# A helical minibinder against a cystatin domain

The target was a cystatin domain-containing protein from Protostomia, and the sequence used may represent a single domain of it. The binding site comprised its N-terminal segment, a largely nonpolar hairpin of two strands joined by a short loop, and a second loop bearing a proline.

Target sequence: MSAIGGTGAMKEATDEIQMICKSVKDAVESKLNKTFSEFQATSFKSQVVAGVNYFIKVHVGAGEHLHLRVYKPLPGQGELSLHSVQEGKTGADEIMFF

Starting binder sequence: GLSEEDQKELLRLLKEVFGIYGRAYFRQAKIFKEEGRSKEFLKELLEEMKLAADQNGMKFEELKEYYEKIEEILMR

Backbone model:
Amino acid sequence: MSAIGGTGAMKEATDEIQMICKSVKDAVESKLNKTFSEFQATSFKSQVVAGVNYFIKVHVGAGEHLHLRVYKPLPGQGELSLHSVQEGKTGADEIMFF
Amino acid sequence: GLSEEDQKELLRLLKEVFGIYGRAYFRQAKIFKEEGRSKEFLKELLEEMKLAADQNGMKFEELKEYYEKIEEILMR
């Protein structure tokens, strides 16, 4: 039995997901050349690889959302890194793997 | 450290859970064990096994015995 492949179910953001978002917020702002006064994870999906890809829906105010892809390496192999960002999302937009 | 038998069993268990990624988890498990940080590794592993179970439409209860055996080896 193997737990690779497929997609994780959407889950509500946990405190851990909020901390992940906090750790990459500066990278997101730099990438988009914006500053966000609201930056609250609402939900996420995950994909286990050698480490974990997190796909996180983040509310940035006025109903606008971002979808982030963040890579968490295996324990001991380094820091969280922002892979990519999708702008212009709504709360209703489904997180898709990208 | 880990005996040769324990290393073989640990690798087998991690491959059963993580498939082609199992060897990568095995390498990190050994590093954490050698550094006296097995509890830290196991905390992260538990969460990643829960994610892996969910990813495959499984309940963690189906993987719990694997986690317990890995824990036994690493806490030995």
């Amino acid at each position: 039995m193997s737990a690779i492949g497929g997609t994780g179910a959407m889950k509500e953001a946990t405190d851990e997901i909020q901390m992940i978002c906090k750790s990459v917020k500066d990278a997101v702002e730099s990438k988009l050349n914006k500053t966000f006064s609201e930056f609250q994870a609402t939900s996420f999906k995950s994909q286990v690889v050698a480490g974990v890809n997190y796909f996180i829906k983040v509310h940035v105010g006025a109903g606008e959302h971002l979808h982030l892809r963040v890579y968490k390496p295996l324990p001991g192999q380094g820091e969280l890194s922002l892979h990519s960002v999708q702008e212009g999302k709504t709360g209703a937009d489904e997180i898709m793997f990208f | 450290g880990l005996s040769e038998e324990d290393q073989k069993e640990l690798l087998r268990l991690l491959k059963e859970v993580f498939g082609i990624y199992g060897r990568a988890y095995f390498r990190q498990a050994k590093i954490f064990k050698e550094e006296g940080r097995s509890k830290e590794f196991l905390k992260e592993l538990l969460e990643e096994m829960k994610l892996a179970a969910d990813q495959n439409g499984m309940k963690f209860e189906e993987l719990k015995e694997y986690y317990e055996k890995i824990e036994e080896i690493l806490m030995r």

The structures and binding effects described here were all computed, and none was measured.

In the starting complex, helix 2 of the 76-residue binder lay against the hairpin tip at target V49 and A50 and the second loop at target L74 to Q77. Helix 3 ran from that loop across the hairpin strands to the N-terminal segment. Each variant was made from, and compared with, the best design so far, called the parent sequence.

## The target's loops and N-terminal segment

With the binder changes K15H and A24K, predicted affinity decreased. Binder K15 had made no persistent contact, while A24 had only grazed target A50 and L74. A long, charged lysine may have suited that nonpolar spot poorly, but the variant could not be placed reliably on the target, and neither change was tested alone.

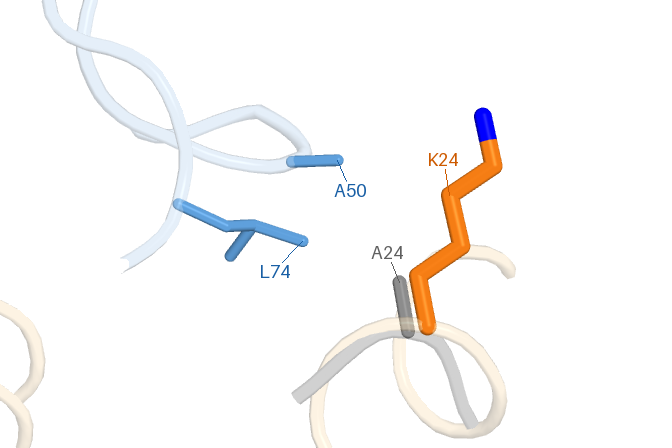
A24K is shown beside target A50 and L74, with the old side chain in gray, the new one in orange and target residues in blue. Each close-up shows one of several predicted models, with close polar atoms joined by dashes; the discussion ignores those that don't recur across predictions.

The combination of Y21W and D54Q was computed to be unfavorable. Binder Y21 had rested against target I4, V49 and A50, and D54 had formed a salt bridge with target K11 and a hydrogen bond to the backbone of target A9. The new binding mode was uncertain, leaving the larger ring and the lost charge both plausible causes.

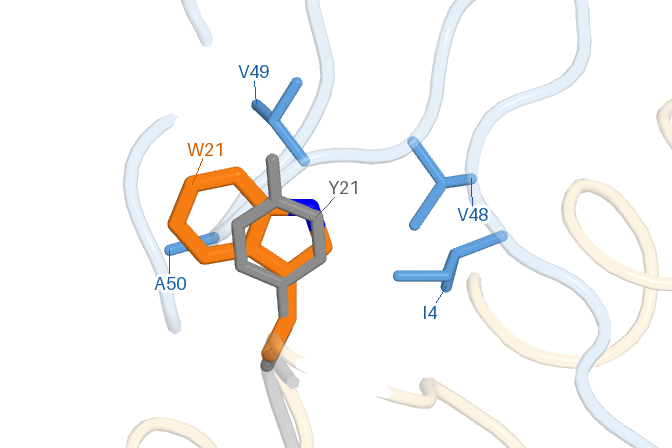
Y21W is shown with target I4, V48, V49 and A50.

When F41W was paired with Q55T, the modelled interface deteriorated. Binder F41 had covered target P75, while Q55 had reached among target G6, T7, Q47 and V48 and hydrogen-bonded to the V48 backbone. Threonine may have been too short or tryptophan too bulky, though no dependable structure emerged.

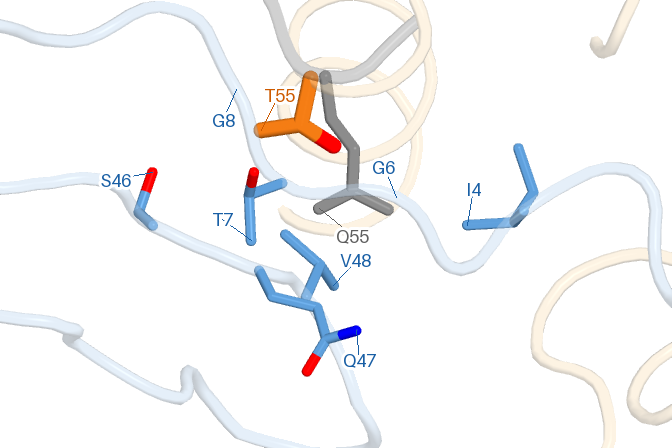
Q55T is shown with target I4, G6 to G8 and S46 to V48.

V17M together with Y21W was predicted to destabilize the complex. Binder V17 had bonded to target A3 backbone to backbone, which methionine could in principle also do. The variant's contacts were unresolved, but the recurrence of Y21W in an unfavorable pair suggested that tryptophan fitted the hairpin tip poorly.

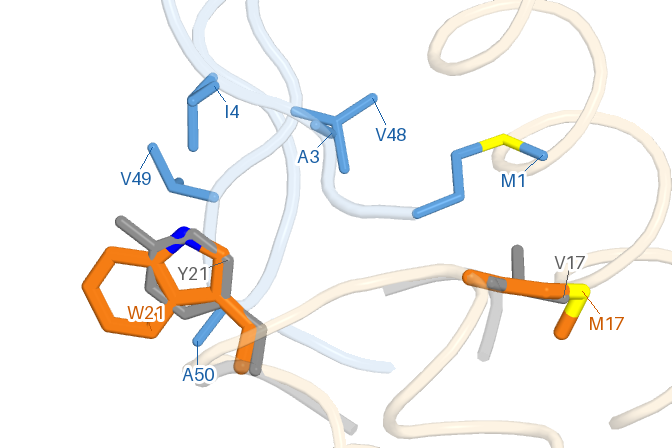
Y21W and V17M are shown with target M1, A3, I4 and V48 to A50.

## The edge and tip of the hairpin

With Q55E and E65P, the modelled interface improved, and this variant became the parent sequence. Binder E55 kept the hydrogen bond to the backbone of target V48, added one to that of Q47, and shifted its packing from target G6 to G8 and S46. Elsewhere, binder E16 bonded to the backbone of target M1, and binder A52 reached target V48. A carboxylate is a good partner for backbone NH groups, which may explain the gain. Position 65 had no lasting target contact before or after, although an indirect effect of proline on helix 4 remained possible.

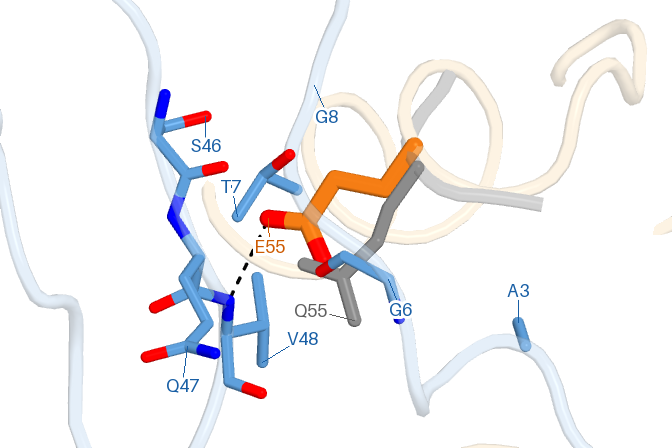
Q55E is shown with target A3, G6 to G8 and S46 to V48.

The single change Y21I decreased predicted affinity. Isoleucine preserved the contacts with target I4 and V49 but lost the one with A50. Nonpolar character alone seemed insufficient here, as the longer, flat tyrosine covered more of the hairpin tip.

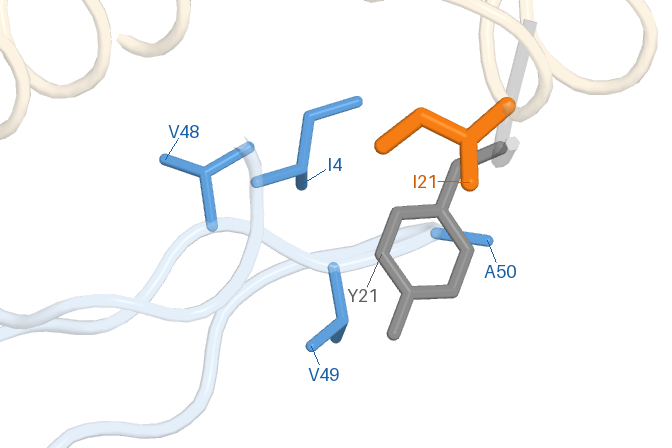
Y21I is shown with target I4, V48, V49 and A50.

Y25V with E48Q was computed to be strongly unfavorable. Binder Y25 had linked the two loops, lying against target L74 and hydrogen-bonding to the backbone of target V49, while binder E48 had touched target V52. Valine probably could not span that distance, but the variant had no trustworthy placement and the share of E48Q was unknown.

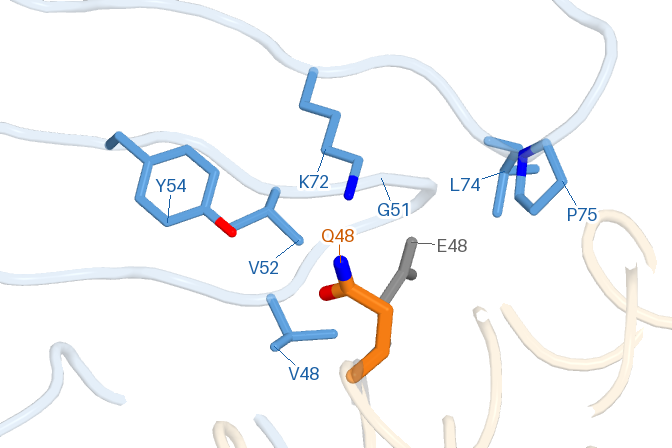
E48Q is overlaid on the parent's pose, near target V48, V52, Y54, K72 and P75.

## Helix 3 across the hairpin strands

After L51F and N56I, the modelled interface deteriorated sharply. Binder L51 had sat on target V52 and Y54, and N56 had contacted target A3 and I4, with a hydrogen bond to the A3 backbone. Isoleucine's side chain cannot form that bond, and phenylalanine may have crowded the strands, though the complex was too uncertain to confirm either idea.

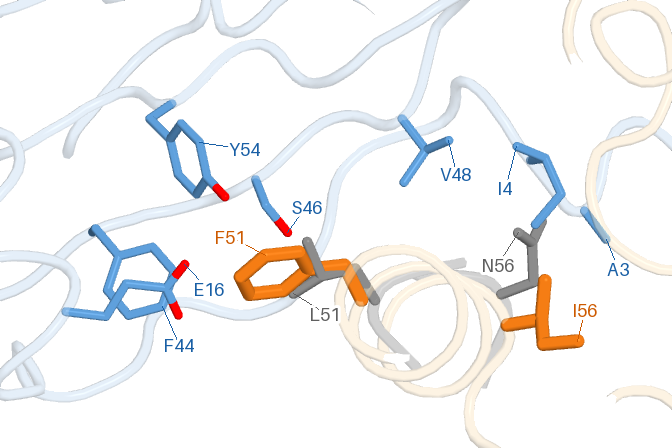
L51F and N56I are shown with target residues including A3, I4, S46, V48 and Y54.

K8R with A52V increased predicted affinity, and both changes entered the parent sequence. Binder position 8 had no stable target contact in either form. At position 52, alanine had touched target A3 and V48, whereas valine touched V48 alone, and binder L51 now reached it too. Closer nonpolar packing around target V48 may have outweighed the losses: binder Y21 left target I4, and binder E55 and N56 gave up their hydrogen bonds to target Q47 and A3, respectively.

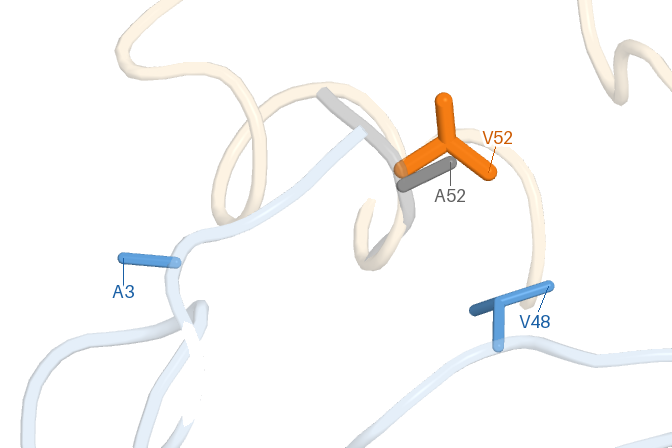
A52V is shown with target A3 and V48.

L51M and E55V were predicted to destabilize the complex severely. Binder L51 had been seated among target S46, V48, V52 and Y54, and E55 had bonded to the backbone of target V48. Valine offers no polar group for that bond, and flexible methionine may have filled the leucine site less well. No clear binding geometry was obtained.

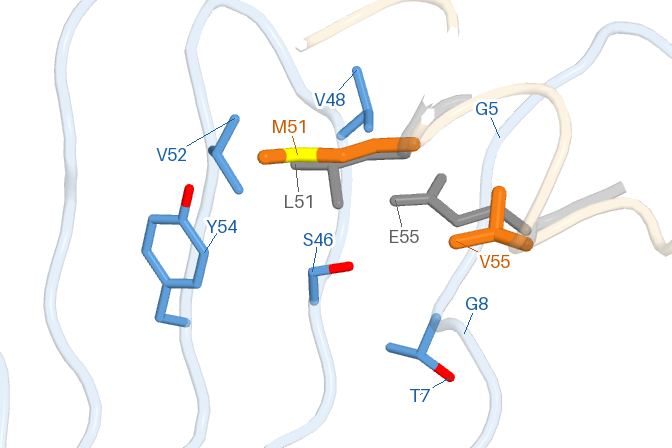
E55V and L51M are shown with target G5, T7, G8, S46, V48, V52 and Y54.

## The second loop and the neighboring hairpin

Predicted affinity decreased steeply with Y25F and E44L. Binder Y25 had been bonded to the backbone of target G51 and packed against L74, while binder E44 had paired with target K72 and touched P75. The variant removed both the hydroxyl and the carboxylate. Its position on the target was ill defined, so either polar loss could have been responsible.

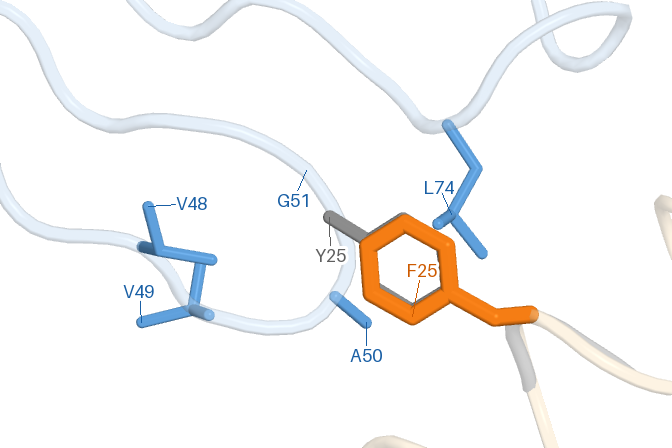
Y25F is overlaid on the parent's pose, with target V48 to G51 and L74.

V52A and E55Q, which restored the starting residues, were computed to be unfavorable. Binder A52 touched target A3 instead of V48, and binder L51 also lost V48. Q55 hydrogen-bonded to the backbones of target G5, G6 and V48, but these bonds apparently did not offset the lost packing, the lost charge or both.

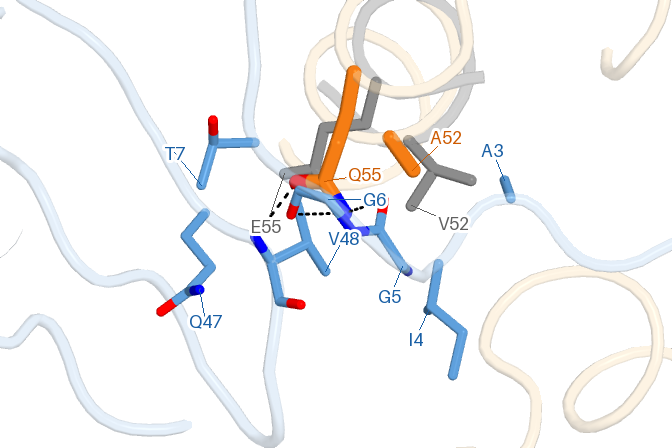
E55Q and V52A are shown with target A3 to T7, Q47 and V48.

With Y25Q and Q28N, the modelled interface deteriorated greatly. Binder Y25 and Q28 had both leaned on target L74, and Q28 had hydrogen-bonded to target Q77 and the P75 backbone. The replacements were polar but shorter, suggesting that reach mattered, although the new contacts could not be established.

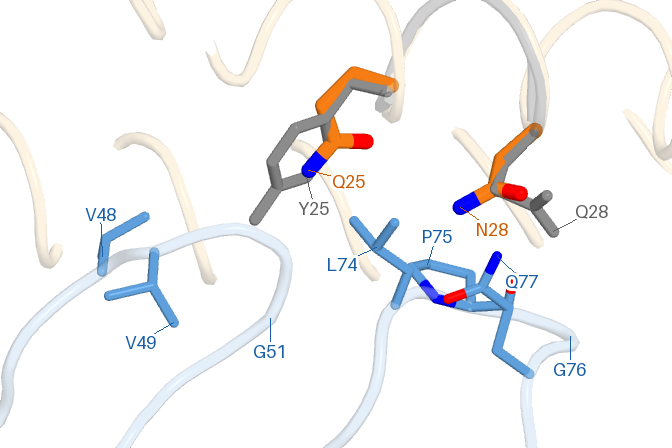
Q28N and Y25Q are overlaid on the parent's pose, with target V48, V49, G51 and L74 to Q77.

F18I combined with F32I caused a large decrease in predicted affinity. Binder F18 had covered target V48, and F32 had lain over target P75 and G76. Flat rings suit proline and glycine surfaces, which branched isoleucine may match poorly. Without a credible model of this complex, the two effects remained inseparable.

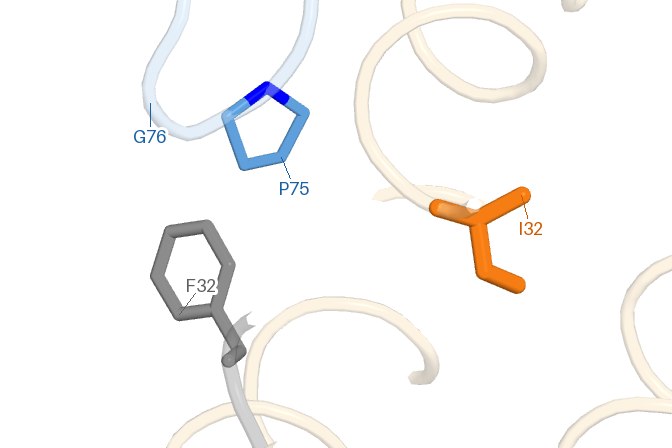
F32I is overlaid on the parent's pose, with target P75 and G76.

## The strand face around target V48

E48T alone was predicted to stabilize the complex and was carried into the parent sequence. Glutamate had contacted target V52, whereas threonine settled against target V48. Binder Y21 regained target I4, and binder Y25 added target A50. A compact, uncharged side chain probably suited this nonpolar face better and let helix 2 fit more closely.

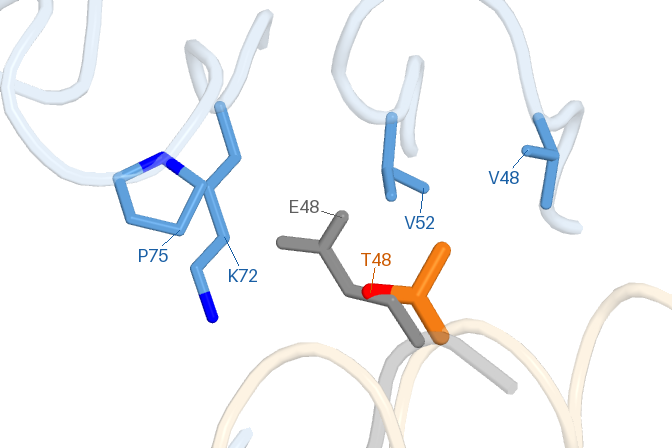
E48T is shown with target V48, V52, K72 and P75.

L51G with V52A was computed to be highly unfavorable. Binder L51 had covered target S46, V48 and V52, but glycine scarcely reached V48. Binder A52 still touched target V48 and added A3, binder V17 regained its backbone bond to A3, and E55 gained contacts with target G8 and S46. These evidently did not compensate for the missing leucine, and glycine may also have weakened helix 3.

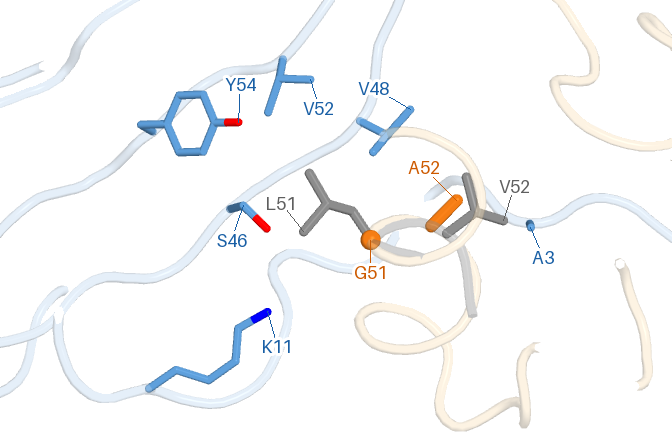
L51G and V52A are shown with target A3, K11, S46, V48, V52 and Y54.

On introducing L51Q and L63Q, predicted affinity decreased sharply. Binder Q51 exchanged leucine's packing on the strands for a hydrogen bond to target Y54, and position 63 in helix 4 lost its contact with target M1. The new bond seemed a poor substitute for the nonpolar contacts given up.

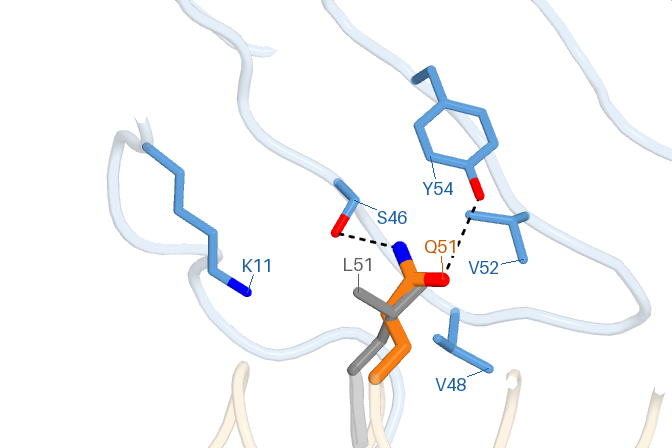
L51Q is shown with target K11, S46, V48, V52 and Y54.

V17H and L51I made the modelled interface deteriorate markedly. Binder position 17 stayed peripheral, brushing target S2 and I4 instead of M1. I51 kept target V48 and V52 but lost S46. Binder E55 gained target G8 while losing Q47 and its bond to the V48 backbone, and binder Y25 lost target A50. Branching closer to the backbone at position 51 may have shifted the helix, though V17H could have contributed.

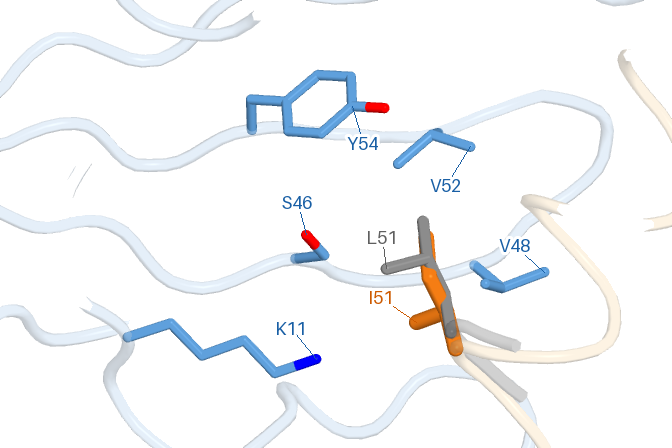
L51I is shown with target K11, S46, V48, V52 and Y54.

E55Y alone was predicted to destabilize the complex strongly. Tyrosine stayed against target G6 and T7 but lost Q47 and V48, including the backbone hydrogen bond. The ring was probably too bulky to approach the strand as glutamate had.

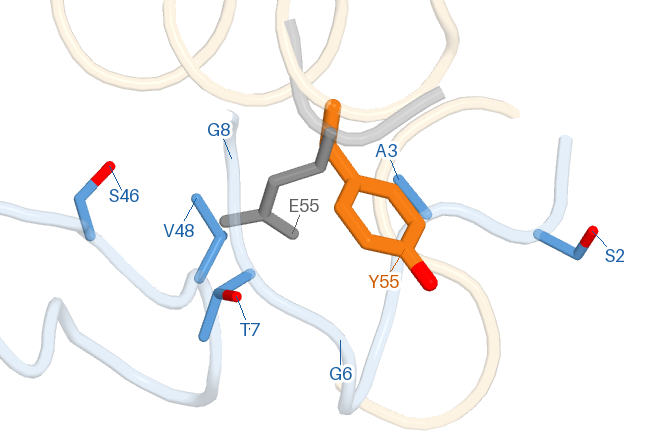
E55Y is shown with target S2, A3, G6 to G8, S46 and V48.

## The interface as a whole

The best design carried K8R, E48T, A52V, Q55E and E65P. Its interface was modelled with confidence and computed to be far more favorable than the starting one.

Final binder sequence: GLSEEDQRELLRLLKEVFGIYGRAYFRQAKIFKEEGRSKEFLKELLETMKLVADENGMKFEELKPYYEKIEEILMR

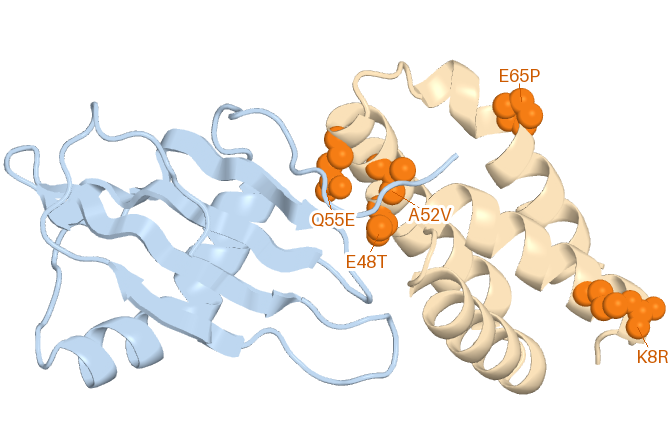
The final complex is shown with the target in pale blue, the binder in pale orange and the side chains that differ from the start as orange spheres.

The predictions favored a binder that surrounded target V48 with closely fitting, mostly nonpolar side chains: F18, T48, L51 and V52. Beside this cluster they favored a slender polar residue at binder position 55, glutamate in the best design, able to hydrogen-bond to the strand backbone. Binder Y21 and Y25 covered the hairpin tip, with Y25 also bonding to its backbone. At the second loop, binder F32 and F41 supplied rings against target P75, and binder Q28 supplied a long amide. The acidic binder residues E44 and D54 paired with target K72 and K11.

Single changes argued against isoleucine at binder position 21, glutamate at 48 and tyrosine at 55. With less certain attribution, paired changes argued against replacing L51 or Y25, even conservatively, placing tryptophan at 21, shortening residue 55, or stripping the rings and polar groups that faced the second loop.